The starting design is a 69-residue minibinder aimed at an FMN-dependent NADPH-azoreductase from Bacilli.

Target sequence: MIFIGFPIFQASIPGSLKNVFDLLPVNAFHDKVIGLVATAGSSKHYLIPEMHLKPILSYMKAHTMQTYVFIEEKDFSNQQIVNDDVVFRLKALAQSTMRTAKVQQQVLEEENNQYDF

Starting design: MSEEQKEIQEIIKKGLKENPEIDKELVEEIVEKVKNASEKIKDPEELEKVLIDLILNYLKSAAAFILLL

Co-folded model of the target and the binder:
């Protein structure tokens, strides 16, 4: 499983993150379960992970978690996350992504065992 | 860590550092934390703590992270 965290810059993903995807083999995320976390200066960018990142990951054949955690600048204080709902959503993402990745790995192992006589 | 995962991590490190606006020292710190975390995470509570730490660090650098587990 994979976790991708990124700030939203210029209403999109960072150029450095796009550069990583351009350098990776197209199968690098194939059958991987991916959890997403985004940070932004305002809530108006809430859909950027959905509209700009998920299409790329779908092209790379990843299994991206439907729900992602979106964190705003107001959710931070004194270099800490001070919004309890954000911390709860991060815990929920960690739990659901780990569960989904375990199930996916078991399915892939069963499929391989069926074809390896 | 598998040989394939090691190759992917080196590509991630290279891609993140090839931005002239990036703090390369902070990228090295994030990449090192990701490598160390991949060996230690056993349950969701540990993963949550690692995610929070990575989130707080990349706000300083304006950099992304990719955690391979």
């Amino acid at each position: 499983m994979i976790f991708i965290g990124f700030p939203i810059f210029q209403a999109s993903i960072p150029g450095s993150l796009k550069n990583v995807f351009d350098l990776l083999p197209v199968n690098a995320f194939h059958d991987k379960v991916i959890g997403l976390v985004a940070t932004a200066g305002s809530s108006k960018h809430y859909l950027i992970p959905e509209m700009h990142l998920k299409p790329i990951l779908s092209y790379m054949k990843a299994h991206t978690m439907q729900t992602y955690v979106f964190i705003e600048e107001k959710d931070f204080s004194n270099q800490q996350i001070v919004n309890d709902d954000v911390v709860f959503r991060l815990k929920a993402l960690a739990q659901s992504t780990m569960r989904t990745a375990k199930v996916q790995q078991q399915v892939l192992e069963e499929e391989n065992n069926q074809y390896d006589f | 860590m598998s040989e394939e995962q090691k190759e992917i991590q080196e590509i991630i490190k290279k891609g993140l550092k090839e931005n002239p606006e990036i703090d390369k020292e902070l990228v090295e710190e994030i990449v090192e934390k990701v490598k160390n975390a991949s060996e230690k995470i056993k349950d969701p509570e540990e993963l949550e703590k690692v995610l929070i730490d990575l989130i707080l660090n990349y706000l300083k650098s304006a950099a992304a992270f990719i955690l391979l587990l």

The binder's C-terminal strand, F65 to L69, pairs with the target's first strand through backbone hydrogen bonds to G5, F3 and M1. Helix 3 lays L47, L51, I55 and L59 over a largely hydrophobic surface that includes target F3, V37, F76 and L90. Helix 1 rests against the target stretch from S16 to L24.

All structures and binding effects here are computed rather than measured, and they may be mistaken. Each mutant is built on the reference, meaning the best design so far, and compared with it. Changes always refer to binder residues.

## Mutant 1: K14W and L47Y

The K14W/L47Y mutant is predicted to bind much less tightly than the reference. In helix 1, W14 meets target L23 just as the lysine did. In helix 3, L47 fits among target F3, A94 and M98, whereas Y47 keeps only M98. The larger, hydroxyl-bearing ring may be a poor fit for this nonpolar recess, though the tryptophan could also contribute. Neither change is kept.

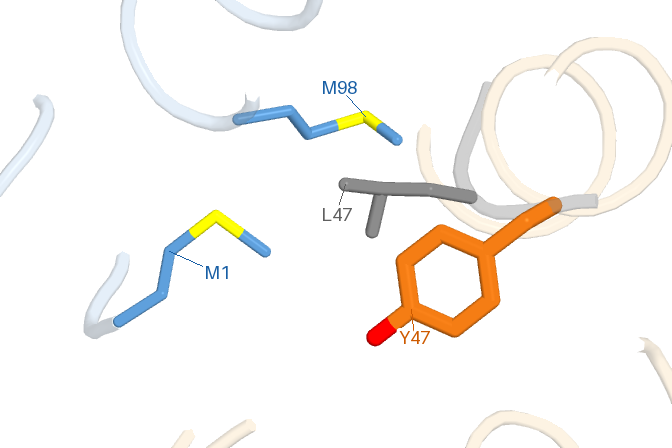
L47Y near target M1 and M98, with the old binder overlaid on the new pose; the old side chain is gray, the new one orange and the target blue. Throughout, dashed lines are the polar contacts of just the one model drawn; the discussion ignores those that don't recur across predictions.

## Mutant 2: G15K and L56R

G15K with L56R appears to impair predicted binding. Binder G15, in helix 1, makes a backbone hydrogen bond to target N19; lysine loses it and leans on target L23 instead. In helix 3, R56 gives up leucine's packing against target F76, Q79 and Q80 for a hydrogen bond to the Q79 backbone. Both sites may prefer a close fit to a long, charged side chain. The reference stands.

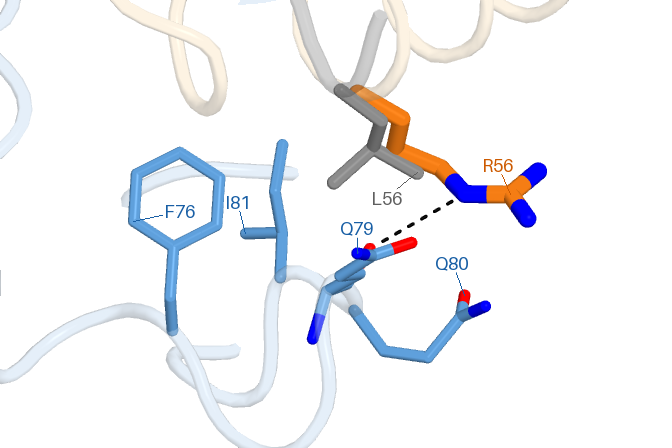
L56R beside target F76, Q79, Q80 and I81.

## Mutant 3: E21D and A62G

In the modelled complex, E21D with A62G enhances affinity. Both lie in loops. Position 21 has no steady target contact with either acid, and G62 only grazes target P7 and F9, where alanine rested on F9. The contacts do not explain the gain, although glycine might ease the turn into the binder's strand. This mutant becomes the reference.

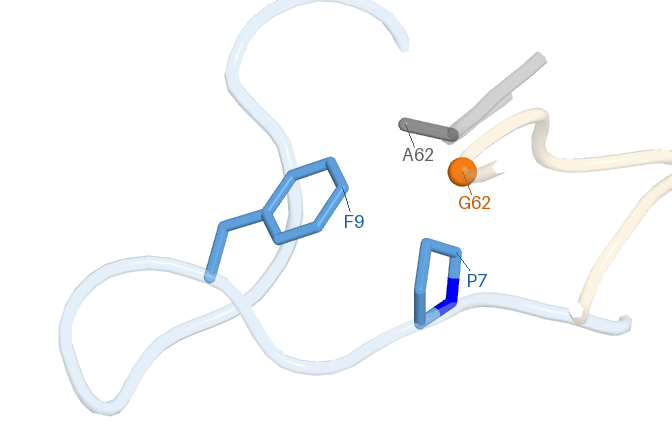
A62G next to target P7 and F9.

## Mutant 4: I22Q and K60R

The binder with I22Q and K60R should bind far more avidly than the reference, by prediction. At the end of helix 3, R60 keeps lysine's contact with target F76 and adds a salt bridge to E73 and a hydrogen bond to the N78 backbone. Arginine's broad guanidinium group suits serving several partners at once.

In the loop, Q22 brushes target F9 and S16, where isoleucine had no steady contact. Neighboring binder D21 now meets target F9 and hydrogen-bonds to the target's G15 backbone. Either site could account for the gain, and both changes are carried forward.

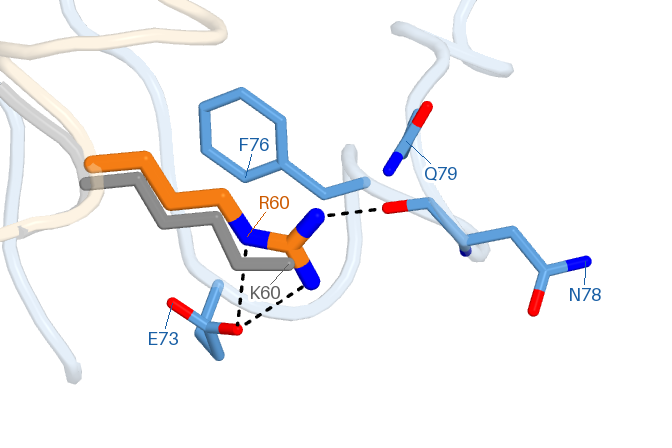
K60R among target E73, F76, N78 and Q79.

## Mutant 5: Q22N and F65Q

The Q22N/F65Q mutant is expected to bind much less tightly than the reference. Q65 preserves the strand's backbone pairing with target G5 but loses phenylalanine's packing against F3 and G5, suggesting that a polar amide covers this surface poorly. The shorter N22 only skims target S16, and binder D21 loses its contacts with target F9 and G15. The damage could come from strand or loop, and both changes are dropped.

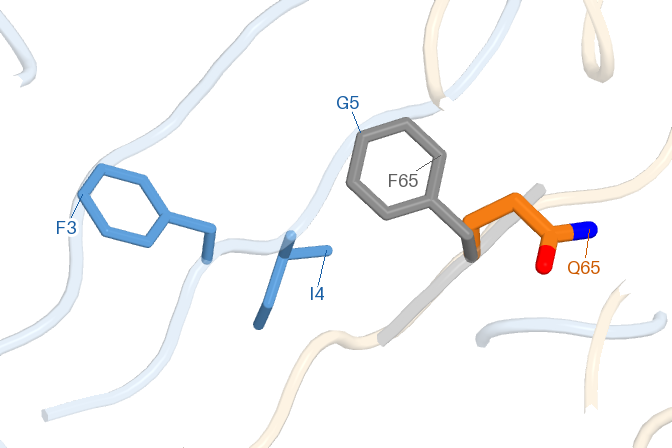
F65Q against target F3, I4 and G5.

## Mutant 6: D21N and L69M

D21N with L69M appears to impair binding severely in the model. In the reference loop, D21 touches target F9 and hydrogen-bonds to the backbone of target G15 and S16 and to the serine itself. N21 holds none of these, while M69, at the strand's end, retains leucine's contacts with target M1 and F3. Suspicion therefore falls on position 21, where a carboxylate should suit the start of a target helix better than a neutral amide. The reference stands.

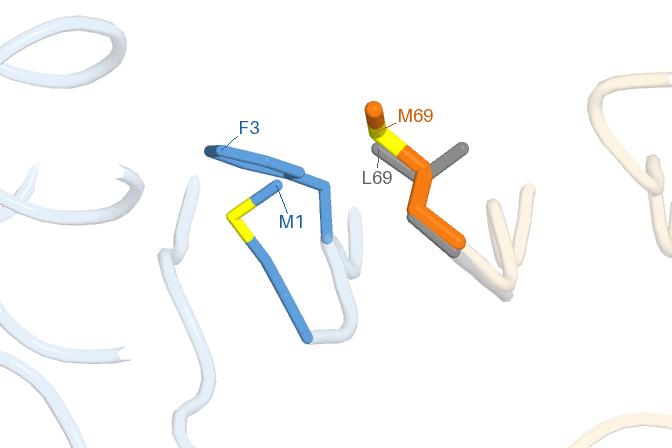
L69M beside target M1 and F3.

## Mutant 7: I52Y and I66F

For the complex, I52Y with I66F is predicted to raise affinity. In the strand, I66 touches target I4 and L17; phenylalanine also reaches V20 and F21, apparently filling more of this hydrophobic pocket. In helix 3, Y52 keeps the contact with target I81, adds L90 and hydrogen-bonds to the I81 backbone. Both rings plausibly help, and the pair enters the reference.

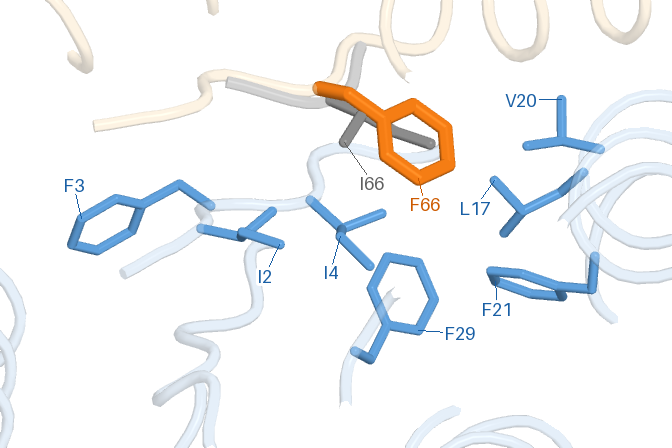
I66F in the pocket around target I4, L17, V20 and F21.

## Mutant 8: K42S and L67D

The binder with K42S and L67D is expected to bind far less avidly than the reference. No reliable pose emerges, so its contacts cannot be read. In the reference, loop residue K42 hardly reaches target M98, whereas strand residue L67 both pairs with the F3 backbone and lies against that residue. Aspartate, a poor strand former that would bring charge to a nonpolar surface, is the likelier cause. Neither change is retained.

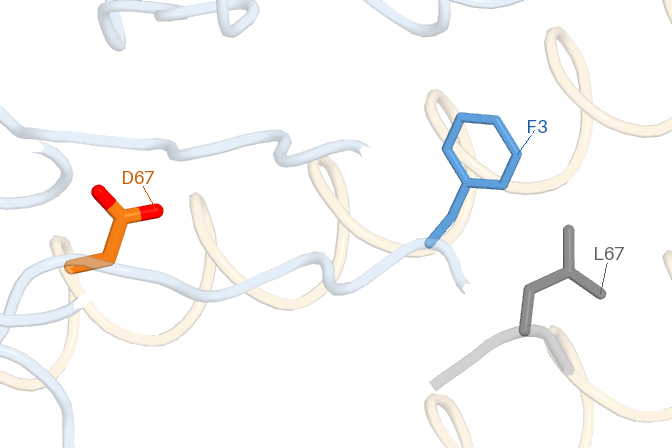
L67D near target F3, with the mutant overlaid on the earlier design's pose.

## Mutant 9: I8K and F66I

The I8K/F66I mutant is computed to bind much less tightly than the reference. Back at isoleucine, position 66 keeps target L17 but loses I4, V20 and F21. In helix 1, K8 lacks isoleucine's faint contact with target L24 and A28, and binder I11, G15 and L16 each lose a contact as well. An underfilled pocket and a loosened helix may both matter. The reference is unchanged.

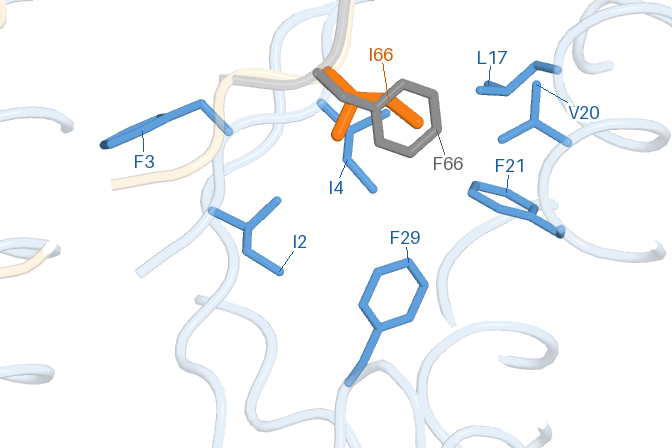
F66I amid target I4, L17, V20 and F21.

## Mutant 10: D21E and R60P

D21E with R60P appears to weaken predicted binding. E21 keeps the charge but loses all of aspartate's steady contacts with target F9, G15 and S16, so length seems to matter too. P60 still touches target F76, but it cannot reproduce arginine's salt bridge to E73 or hydrogen bond to N78, and it may distort the end of helix 3. Both changes are set aside.

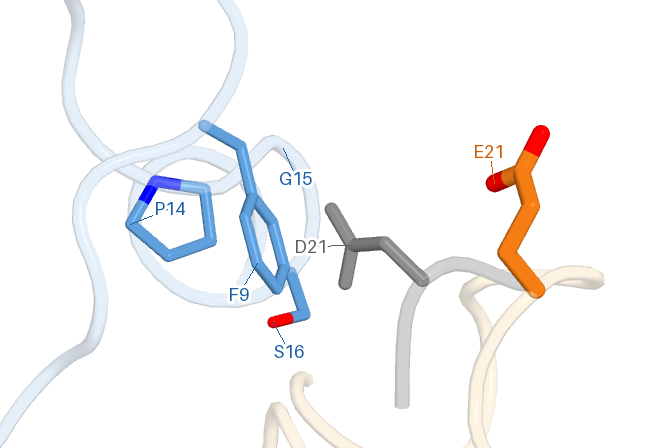
D21E near target F9, P14, G15 and S16.

## Mutant 11: I8K and N19Q

In the modelled complex, I8K with N19Q sharply reduces affinity. The binder's loop residue N19 sits against target G15 and S16, whereas the longer glutamine finds no steady partner. K8 again has none either, and binder I11 and I12 lose their hold on target L23, L24 and V20. Helix 1 loses contacts in both I8K mutants, which hints that I8 helps seat it, though I8K is never tested alone. The reference stands.

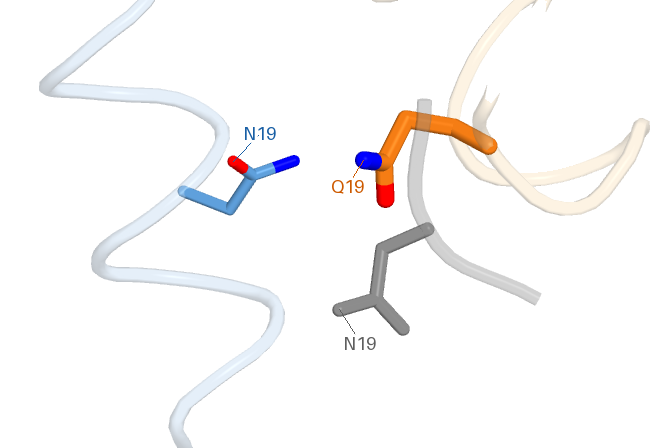
Binder N19Q near the target's own N19, with the old binder overlaid on the new pose.

## Mutant 12: K14R and F65L

The binder with K14R and F65L should bind about as avidly as the reference, according to the prediction. R14, like lysine, only grazes target L23. L65 loses target F3 but keeps both the backbone pairing and the packing at G5, the latter of which glutamine lacked. Position 65 thus seems to need a hydrophobic side chain more than a ring. With no gain, the reference stays.

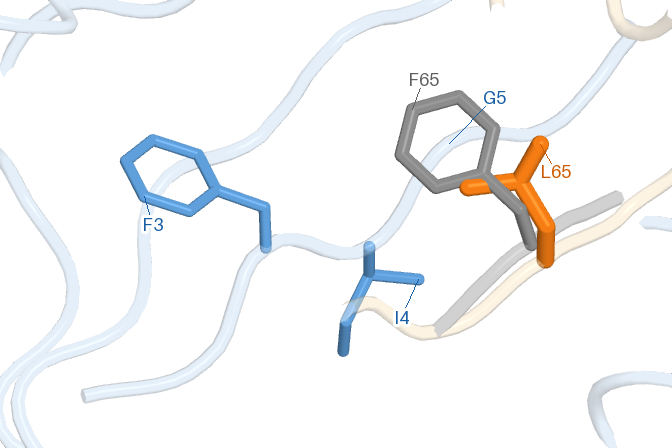
F65L against target F3, I4 and G5.

## Mutant 13: L47Q and L56R

The L47Q/L56R mutant is predicted to bind much less tightly than the reference. Like tyrosine before it, Q47 keeps target M98 but loses F3 and A94. R56 leaves target F76, Q79 and Q80 and only skims I81, while the distant binder D21 loses target F9. Leucine's compact, nonpolar shape seems suited to both helix 3 sites, although their effects cannot be separated. Neither change is kept.

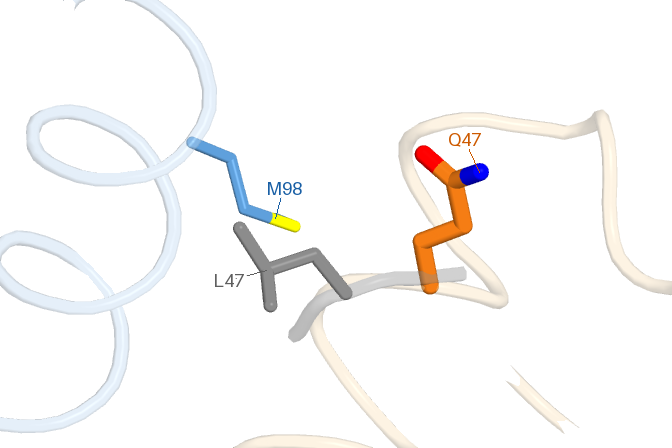
L47Q near target M98, with the old binder overlaid on the new pose.

## Mutant 14: I41V and F66I

I41V with F66I appears to impair modelled binding greatly. Loop position 41 has no steady target contact with either side chain. I66 touches target I4 and L17 but falls short of V20 and F21. Because the accompanying change is conservative, this is the clearest hint that the ring at 66 matters, though V41 could affect the binder's own fold. The reference holds.

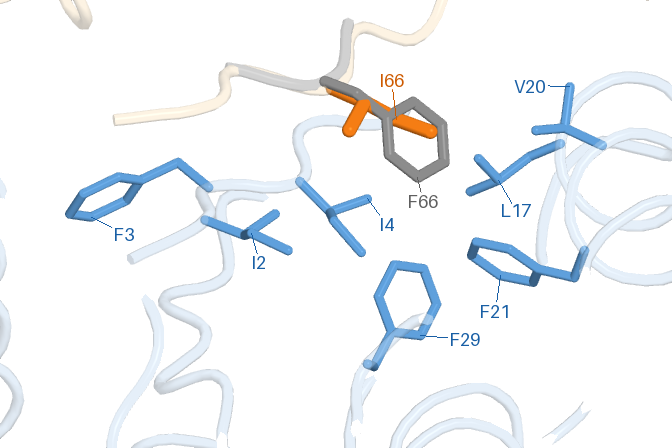
F66I within the pocket lined by target I4, L17, V20 and F21.

## Mutant 15: G62L and A64K

For the complex, G62L with A64K is predicted to lower affinity sharply. The mutant has no dependable pose. In the reference, these loop residues lead into the strand, with G62 just reaching target P7 and F9 and A64 resting on F6. Larger side chains may crowd this turn, and lysine would add charge beside a nonpolar ring. Both changes are discarded.

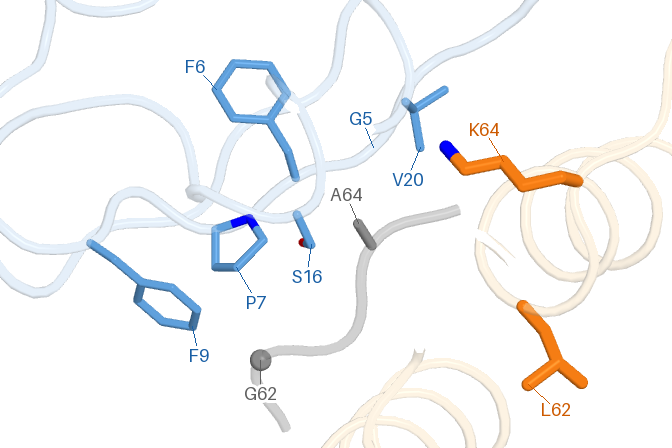
G62L and A64K near target F6, P7 and F9, with the mutant overlaid on the earlier design's pose.

## Mutant 16: E18H and L67Y

The binder with E18H and L67Y is expected to bind far less avidly than the reference. In helix 1, histidine loses glutamate's hydrogen bond to target N19 and remains only in light contact. Binder L16, N19 and D21 also shed contacts. Y67 keeps leucine's backbone pairing and packing with target F3, so the visible losses lie around helix 1 and its loop, though tyrosine's bulk could be responsible indirectly. Neither change is adopted.

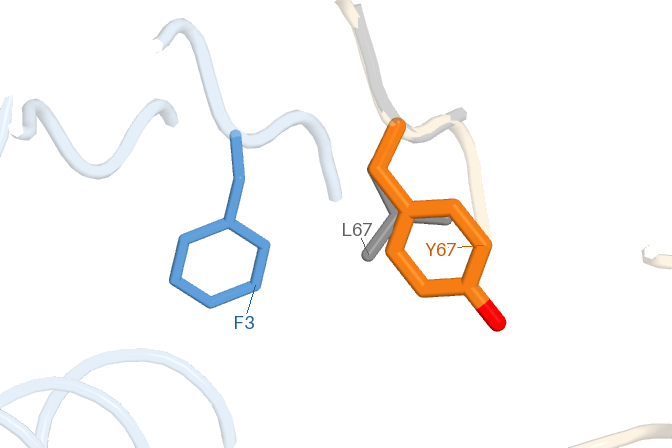
L67Y beside target F3.

## The final design and what the target favors

The best design is mutant 7, which carries E21D, I22Q, I52Y, K60R, A62G and I66F. It is predicted to bind far better than the start, with a confidently modelled interface.

Final design: MSEEQKEIQEIIKKGLKENPDQDKELVEEIVEKVKNASEKIKDPEELEKVLYDLILNYLRSGAAFFLLL

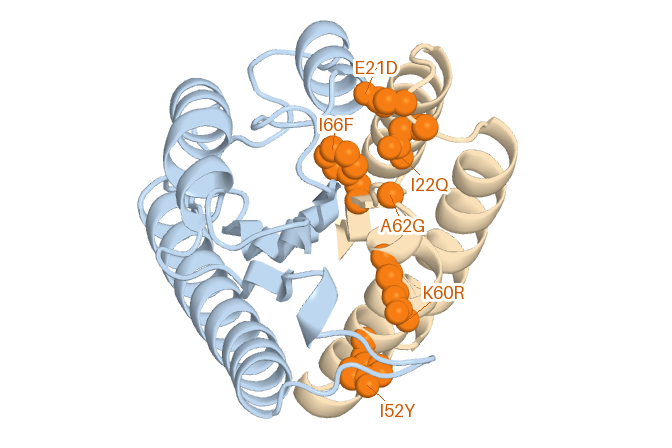
The whole final complex, with the target pale blue, the binder pale orange and the side chains that differ from the start as orange spheres.

The predictions favor a hydrophobic binder strand paired with target M1 to G5. Phenylalanine at 66 fills the pocket of target I4, L17, V20 and F21, position 65 accepts phenylalanine or leucine, and leucine remains preferred at 67. The turn leading into the strand does best with small residues, G62 and A64.

Along helix 3, they favor L47 against target F3, A94 and M98, L56 against F76, and Y52 reaching I81 and L90, with the unchanged L51, I55 and L59 completing the nonpolar face. The favored polar anchors are specific: binder R60 for target E73 and N78, binder D21 for target G15 and S16, and binder E18 for target N19. Binder I8, G15, N19 and Q22 are also worth retaining.

Since every mutant pairs two changes, these assignments are inferences. On that basis, avoid polar or charged replacements on the hydrophobic faces, bulk in the turn, a smaller side chain at 66, and even close substitutes for D21.